# Fitting a nanobody to a DUF2171 domain

A tryptophan sits on a short strand of our target, a DUF2171 domain-containing protein from a Deltaproteobacteria bacterium. Valines, serines and an aspartate lie along the same stretch, offering a nanobody both greasy and polar surface.

The target sequence: MDNQDRPAPPAASAPADQFYRGRIVRLSSGRQSGVVQSYSTGREIPFAFAHVVVLGDKRRFDDLHIATEVAYDVSWTSSGLRISVMKILN

The starting nanobody: QVQLQESGGGLVQPGGSLRLSCAASGSITSINNAGWYRQAPGKQREPVAISGSGGRTDYAEPVKGRFTISRDNAQNKVYLQMNSLKPEDTAVYYCWLFALGLDPPSWGQGTQVTVSS

Computed backbone of the complex, before any changes:
Amino acid sequence: MDNQDRPAPPAASAPADQFYRGRIVRLSSGRQSGVVQSYSTGREIPFAFAHVVVLGDKRRFDDLHIATEVAYDVSWTSSGLRISVMKILN
Amino acid sequence: QVQLQESGGGLVQPGGSLRLSCAASGSITSINNAGWYRQAPGKQREPVAISGSGGRTDYAEPVKGRFTISRDNAQNKVYLQMNSLKPEDTAVYYCWLFALGLDPPSWGQGTQVTVSS
């Protein structure tokens, strides 16, 4: 889906069947939100957990901590680039 | 403003195949990510397949090699080809998608798949 005619997701290209990778750098438990920093680009991408499709066995906000590694994908919303899909890796 | 309708479910024998479709209606410009969940009676909803940006796909372990997700962005449709079906695949299947400029994601109403002899 990525094309030069659209707002760009994080620039890193991955082999087919792999998500982007990053880590949690900020969390707000009161709003159940946070920020992922991309390993490949260093870009910080926010999320609201209620809007994220979470994959894998760990699927609760309480499974996230600072430095938790995630696989992720993004979507361009009316408020900007956001994490849309997340898999909690550790 | 976006509504999703799943179809293509039904009763099939073990080893059979089904193709699920998910049609999106409303004002939608581009699908960024899409996927399928399933939920069996008395169990939590679990992810099945995802079609992500950049041609990325991922599948739950029990379905790898048997299920294939695809999509037609021009028609705003998402598909799940299910081959070599097993009784364990019996569930209601739901599609979801993220579209450009929309927040939060849209969810469908589900289609029943029953694999039984």

Nothing here is measured in a lab: every structure and every outcome is a computer prediction. Residues are numbered sequentially along each chain, not by an antibody scheme.

Each mutant is built on the best design so far, the baseline, and compared with it. Replacements are always in the binder, and the residues they contact belong to the target.

## Ile50Ser, Ser53Arg and Phe98Gly

Are these replacements likely to improve, impair or maintain binding? They likely impair it severely.

In the baseline, Ile50 in CDR2 rests against target Phe19, Leu55 and Val85, while Ser53 hydrogen-bonds to Asp73. Phe98 in CDR3 covers target Val53, Ser75 and Ser84. The mutant cannot be placed reliably, plausibly because it sheds so much hydrophobic surface.

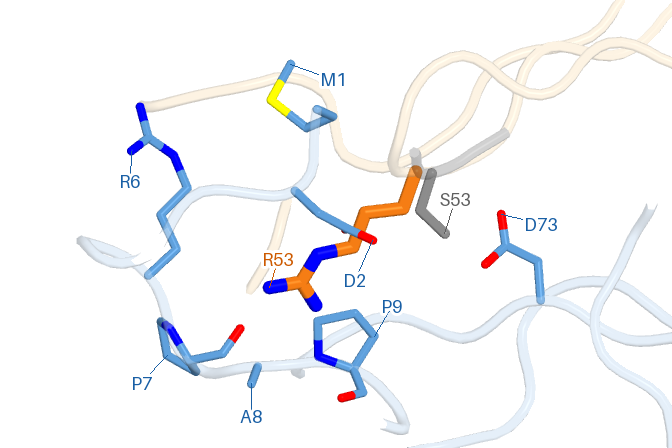
Ser53Arg laid onto the baseline pose near Arg6 and Asp73, with the old side chain gray, the new one orange and target residues blue. Here and below, any dashes link polar atoms that lie close in one sampled model; the text goes by what most predictions agree on, which may be fewer bonds.

## Ser53Glu and Gly101Lys

Does this mutant attach better? No, it is predicted to attach far less well.

Its position is uncertain. Glutamate may be repelled by target Asp73, and lysine may disturb the backbone hydrogen bond between Gly101 in CDR3 and target Trp76.

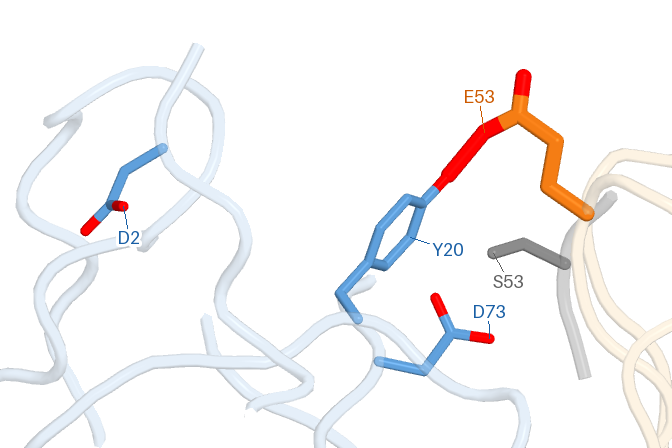
Ser53Glu with target Asp2, Tyr20 and Asp73.

## Gly52Arg and Phe98Met

Better, worse or a tie? Much worse, by prediction.

No dependable complex emerges. Gly52 in CDR2 only grazes target Asp73 and may leave little room for arginine, while methionine gives up Phe98's flat ring. Either could be responsible.

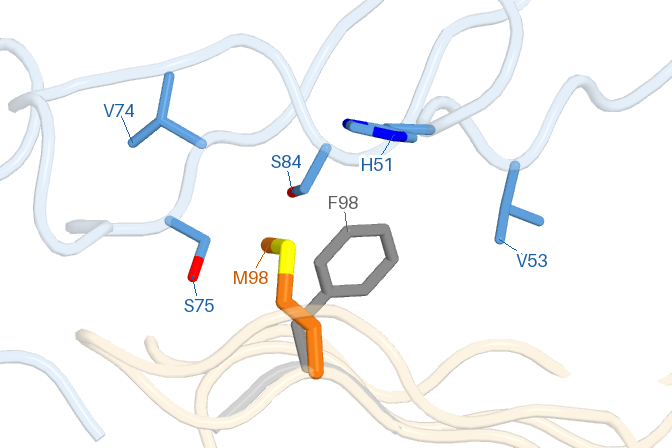
Phe98Met laid onto the baseline pose by target Val53, Ser75 and Ser84.

## Asn33Asp and Asp103Gln

Does this pair gain binding? No, the model has it losing heavily.

Asn33 in CDR1 hydrogen-bonds to target Asp73, Ser84 and the Val74 backbone, and Asp103 in CDR3 to His51. Aspartate at 33 would face a like charge, though the mutant's pose is too uncertain to confirm that.

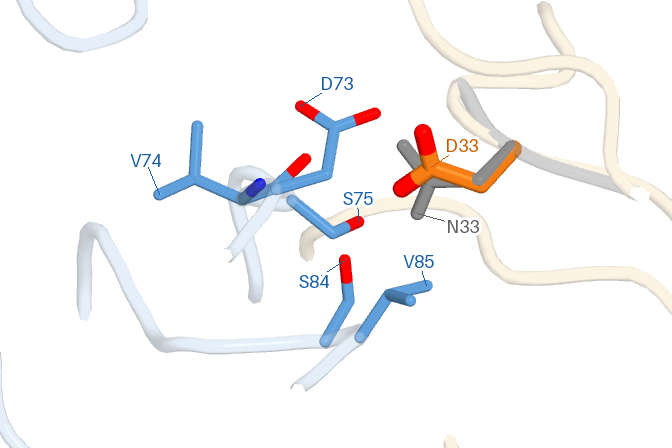
Asn33Asp laid onto the baseline pose by target Asp73, Val74 and Ser84.

## Ser53Asp, Phe98Arg and Leu102Pro

What is the predicted effect? Negative.

The mutant finds no convincing position. Arginine brings charge to Phe98's partly hydrophobic patch, aspartate approaches target Asp73, and proline may constrain CDR3 where Leu102 brushes Trp76 and Thr77.

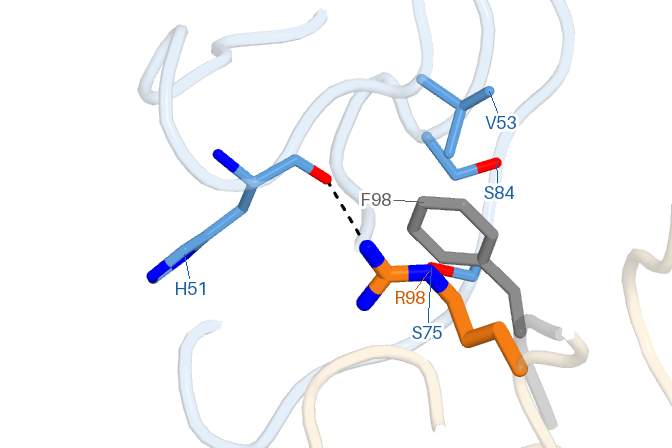
Phe98Arg with target His51, Val53, Ser75 and Ser84.

## Ile50Phe, Ser53Val and Gly55Asp

How is binding likely to change? It is likely badly impaired.

Valine lacks the hydroxyl that Ser53 offers target Asp73, phenylalanine reshapes the contact at 50, and Gly55 has no lasting partner to lose. Without a trustworthy pose, the cause stays open.

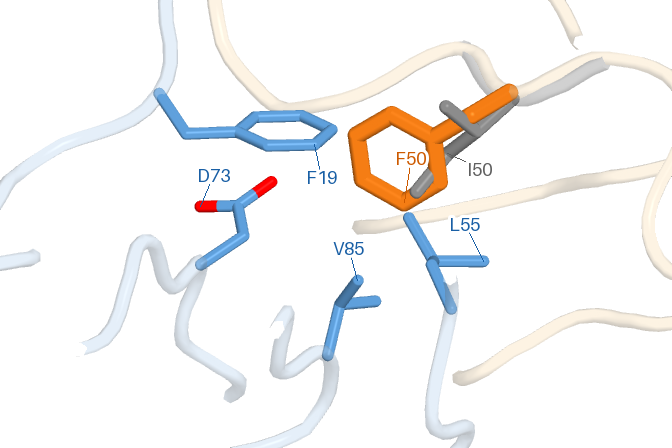
Ile50Phe laid onto the baseline pose among target Phe19, Leu55, Asp73 and Val85.

## Gly54Arg and Pro104Arg

Does the binder attach better with these arginines? Yes, it is predicted to.

Arg104 in CDR3 leans on target His51 as the proline did. Neighboring Pro105 gains target Val53, while Asp103 stops nestling against Thr77. Gly54 in CDR2 hardly met the target, and Arg54 lands near the like-charged Arg6, so the contacts explain little of the gain. Both replacements enter the baseline.

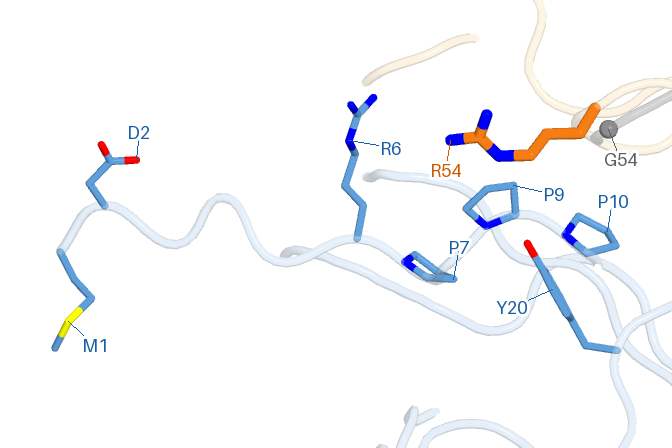
Gly54Arg with target Asp2, Arg6 and Tyr20.

## Asn32Lys, Asn33Ser and Pro105Gly

Is this mutant better, worse or tied? It is computed to be far worse.

The pose becomes unreliable. Asn32 in CDR1 hydrogen-bonds to target Ser75, Asn33 bonds to residues nearby, and Pro105 touches His51 and Val53. Disturbing both loops together may be too much.

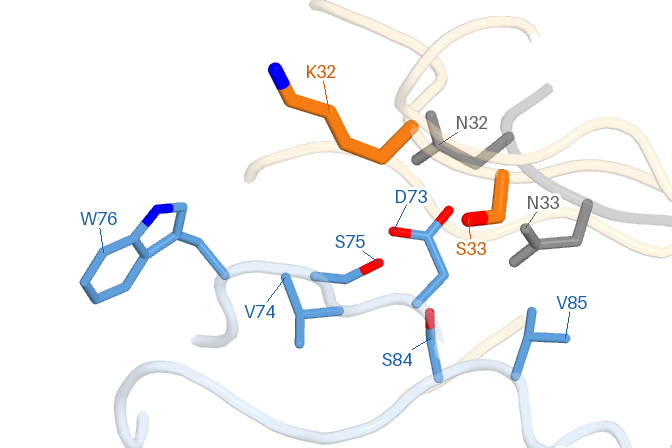
Asn33Ser and Asn32Lys with target Asp73, Ser75 and Ser84.

## Thr57Asn, Leu100Met and Asp103Gln

Is this a gain of binding? No, it is predicted to be neutral.

Asn57 in CDR2 loses threonine's backbone bond to target Ala16, and Met100 in CDR3 only skims Trp76, where leucine sat snugly. Gln103 trades bonds to His51, Thr77 and Ser78 for one to Ser79. Binder Asp58 also loses its salt bridge to Lys87. These contacts appear negotiable, and the baseline stays.

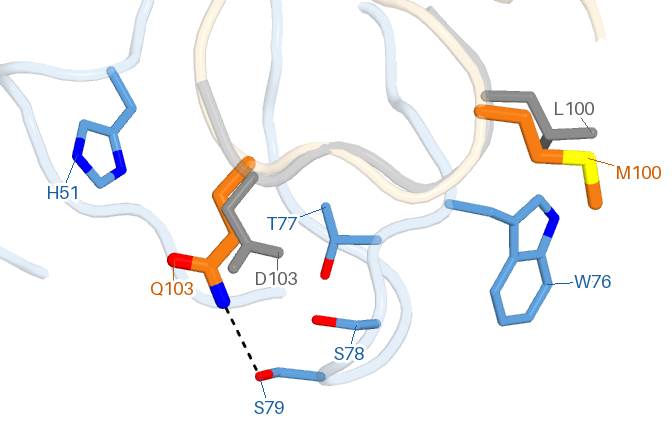
Asp103Gln and Leu100Met with target Trp76, Thr77, Ser78 and Ser79.

## Asn32Tyr, Asp58Glu and Asp103Asn

What is the effect? Negative, says the model.

Tyr32 spreads over target Pro7, Ser75 and Trp76 but drops the hydrogen bond to Ser75. Glu58 in CDR2 adds contact with Leu55 but loses the Lys87 salt bridge, and Asn103 lets go of Thr77 and Ser78. The added surface apparently fails to repay the lost polar contacts.

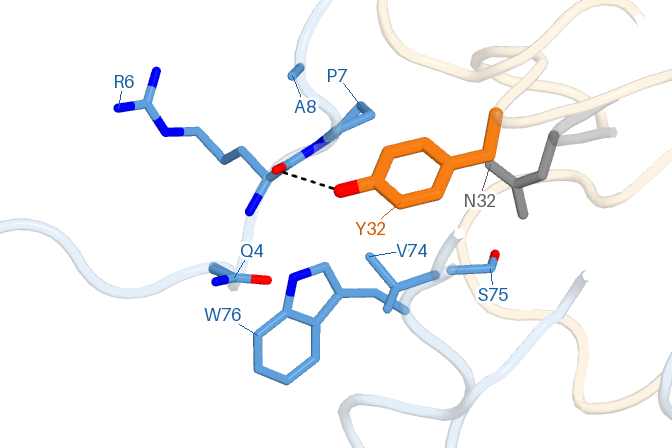
Asn32Tyr with target Pro7, Ser75 and Trp76.

## Trp96Gly, Leu100Ile and Gly101Ala

Is binding likely to improve, suffer or hold? It likely suffers greatly.

The model cannot settle on a complex. Removing Trp96 from the base of CDR3 probably leaves a hollow over target Val53 and Val85, though the other replacements also alter the loop beside Trp76.

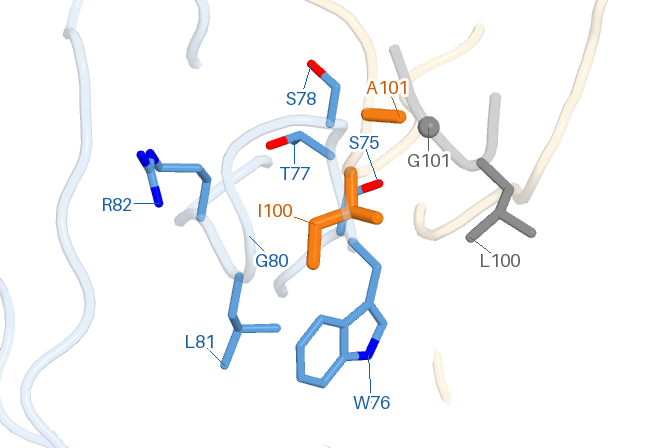
Gly101Ala and Leu100Ile laid onto the baseline pose by target Trp76, Thr77 and Ser78.

## Ser53Asp and Arg54Lys

Does this pair attach better? No, about as before in the prediction.

Asp53 keeps the backbone bond to target Asp73 and gains a hydrogen bond to Tyr20, perhaps offsetting the like charge beside it. Lys54 leaves Arg6 and brushes Tyr20. An acid at 53 can evidently be tolerated, but neither replacement is kept.

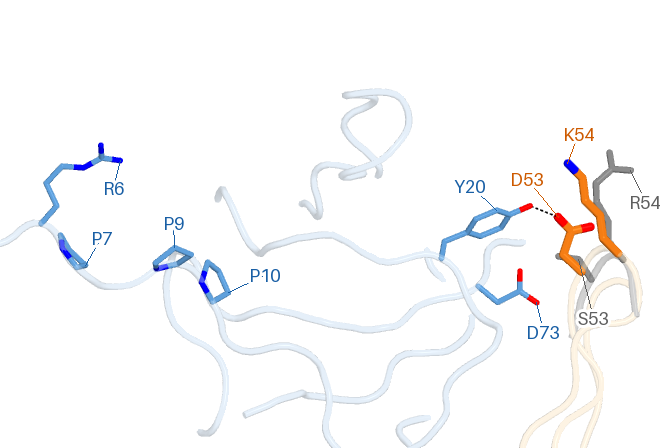
Ser53Asp and Arg54Lys with target Arg6, Tyr20 and Asp73.

## Arg54Lys, Phe98Ile and Leu100Ile

Better, worse or level? A predicted tie.

Of phenylalanine's partners, Ile98 retains only target Ser84. Ile100 leaves Trp76, Lys54 again grazes Tyr20, and CDR1 loosens its hold on Val74 and Ser75. A new bond from the Leu102 backbone to Ser75 may compensate. The baseline stands, but a ring at 98 looks optional.

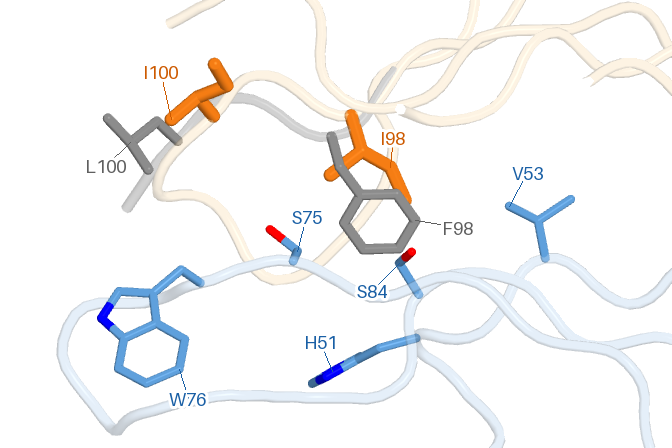
Phe98Ile and Leu100Ile with target Val53, Trp76 and Ser84.

## Gly55Leu and Gly101Ser

Does this mutant gain binding? No, it is expected to lose some.

Ser101 preserves the backbone bonds to target Trp76 and Ser78, and Leu55 in CDR2 gives up only a faint touch of Ala16. The contacts do not explain the loss. Perhaps one of these loops needs glycine's backbone freedom.

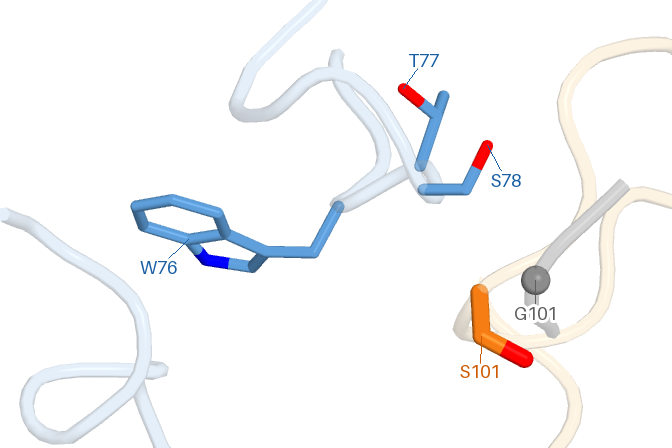
Gly101Ser with target Trp76, Thr77 and Ser78.

## Ile50Tyr, Phe98Trp and Leu100Ser

What is the computed effect on binding? Strongly positive.

Tyr50 keeps isoleucine's contacts with target Phe19, Leu55 and Val85 and adds a hydrogen bond to Asp73, which Asn33 releases. Tyrosine suits a greasy patch with an acid at its edge. Trp98 holds Ser75 and Ser84 while exchanging target Val53 for His51, and Ser100 largely withdraws from Trp76. The larger rings are a plausible explanation, though neither is tested alone. All three replacements join the baseline.

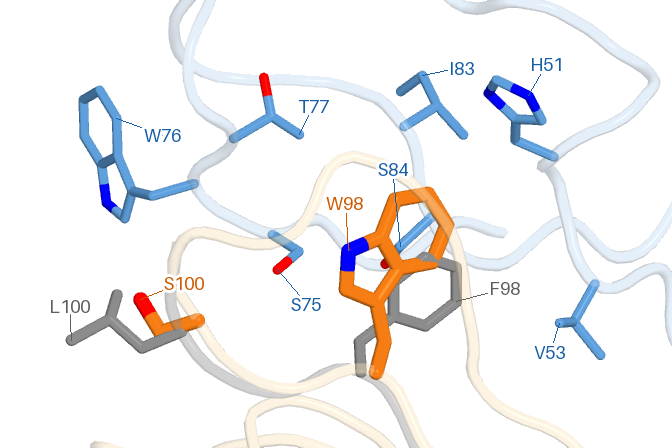
Phe98Trp and Leu100Ser with target His51, Ser75, Trp76 and Ser84.

## Tyr50Asn, Arg54His and Thr57His

Are these likely to help, harm or maintain binding? They likely do great harm.

No reliable pose remains. Arg54 and Thr57 touch the target only lightly, so suspicion falls on Asn50, which is small and polar where tyrosine covers Phe19, Leu55 and Val85.

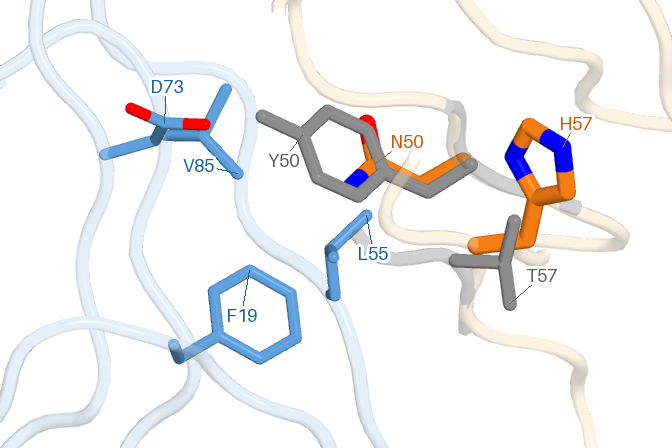
Tyr50Asn and Thr57His laid onto the baseline pose with target Phe19, Leu55, Asp73 and Val85.

## Tyr50Ile and Asp103Glu

Does this mutant attach better? No, less well, according to the model.

Ile50 keeps the hydrophobic contacts but cannot bond to target Asp73, which returns to Asn33. Glu103 retains aspartate's bonds to His51 and Ser78 and adds the Ser79 backbone. That points toward the missing tyrosine, though the longer acid could contribute.

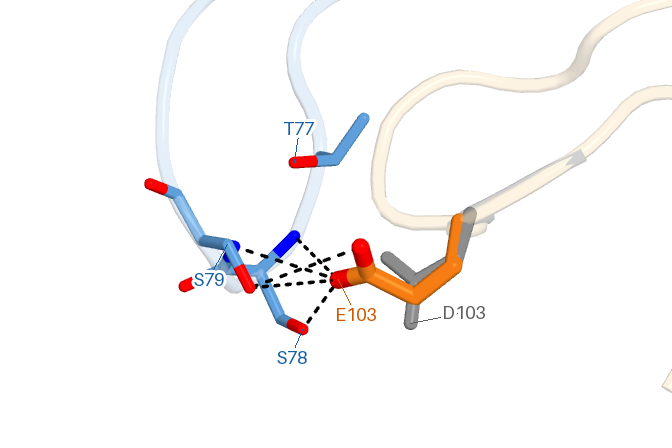
Asp103Glu with target Thr77, Ser78 and Ser79.

## Asn33Ser, Arg56Gly and Leu102Tyr

Better, worse or a draw? Better, by prediction.

Ser33 gives up bonds to target Val74 and Ser84, and Gly56 in CDR2 surrenders arginine's hold on Gln18, Phe19 and Tyr20. Neighbors step in: Asn32 switches its bond from Ser75 to the Val74 backbone, Arg54 bonds to the Gln18 backbone, and Tyr50 settles against Asp73. Tyr102, like leucine, only skims Trp76 and Thr77. Smaller side chains may let the surrounding residues fit better. This mutant becomes the baseline.

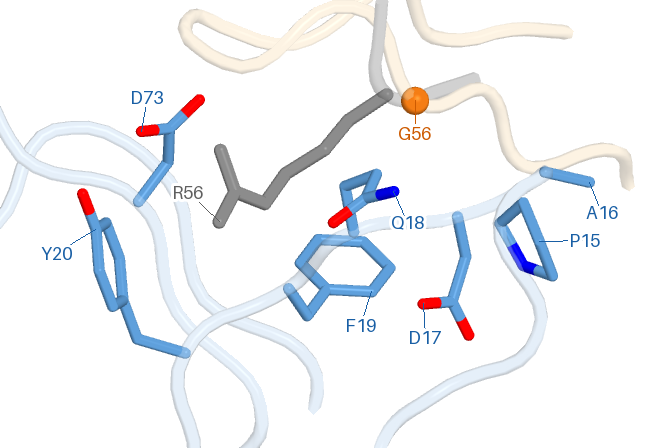
Arg56Gly with target Gln18, Phe19 and Tyr20.

## Gly56His and Asp103Gln

Should this count as a gain? No, it is a predicted loss.

His56 restores contact with target Gln18 and Phe19, but Arg54 loses its bond to the Phe19 backbone, suggesting competition for space. Gln103 swaps a bond to the Ser78 backbone for one to Ser79. Neither replacement is kept.

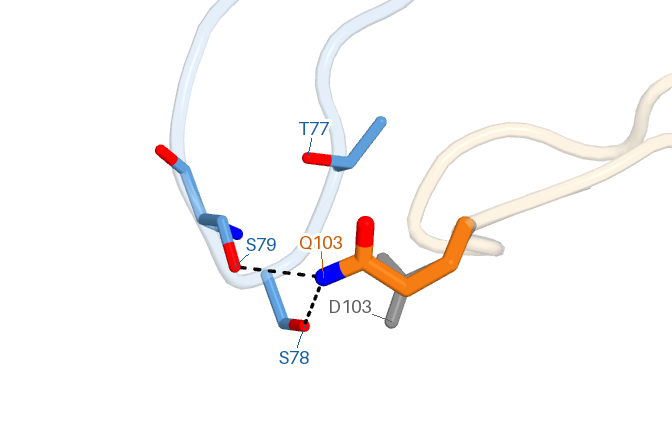
Asp103Gln with target Thr77, Ser78 and Ser79.

## What this target wants

The best design carries Asn33Ser, Ile50Tyr, Gly54Arg, Arg56Gly, Phe98Trp, Leu100Ser, Leu102Tyr and Pro104Arg. It has a confidently modelled interface and is predicted to bind far better than the start.

Its sequence: QVQLQESGGGLVQPGGSLRLSCAASGSITSINSAGWYRQAPGKQREPVAYSGSRGGTDYAEPVKGRFTISRDNAQNKVYLQMNSLKPEDTAVYYCWLWASGYDRPSWGQGTQVTVSS

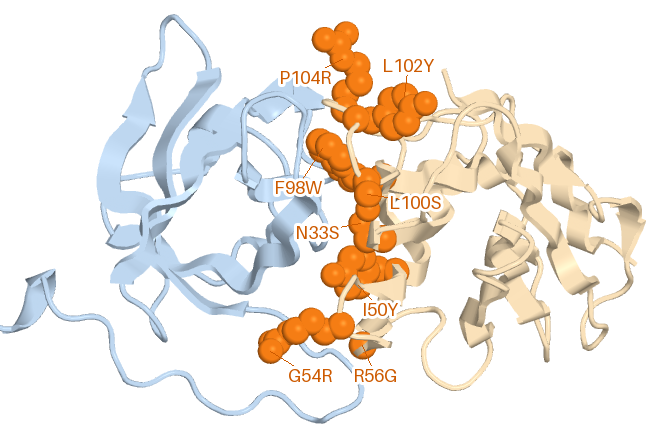
The final complex, with the target pale blue, the binder pale orange and side chains that differ from the start as orange spheres.

The predictions favor an aromatic core. Binder Tyr50 covers target Phe19, Leu55 and Val85 while bonding to Asp73. Trp96 lies over Val53 and Val85, and Trp98 over His51, Ser75 and Ser84. The framework, never varied, contributes Tyr37 against target Val53 and Pro47 against Leu55.

Around that core, they favor compact polar residues: Asn32 at the target's Val74 backbone, Ser53 at Asp73, Asp58 at Lys87 and Asp103 at Ser78. Binder Arg54 reaches the backbone of Gln18 and Phe19, apparently helped by glycine at 56, while Arg104 and Pro105 lean on His51. Binder positions 33 and 100 can be small in the right company.

The predictions discourage small polar residues at binder position 50, glycine at 96 or 98, charge at 98, and replacing Gly55 or Gly101. Because every mutant combines replacements, these are preferences inferred from combinations, and whether any design really binds remains unknown.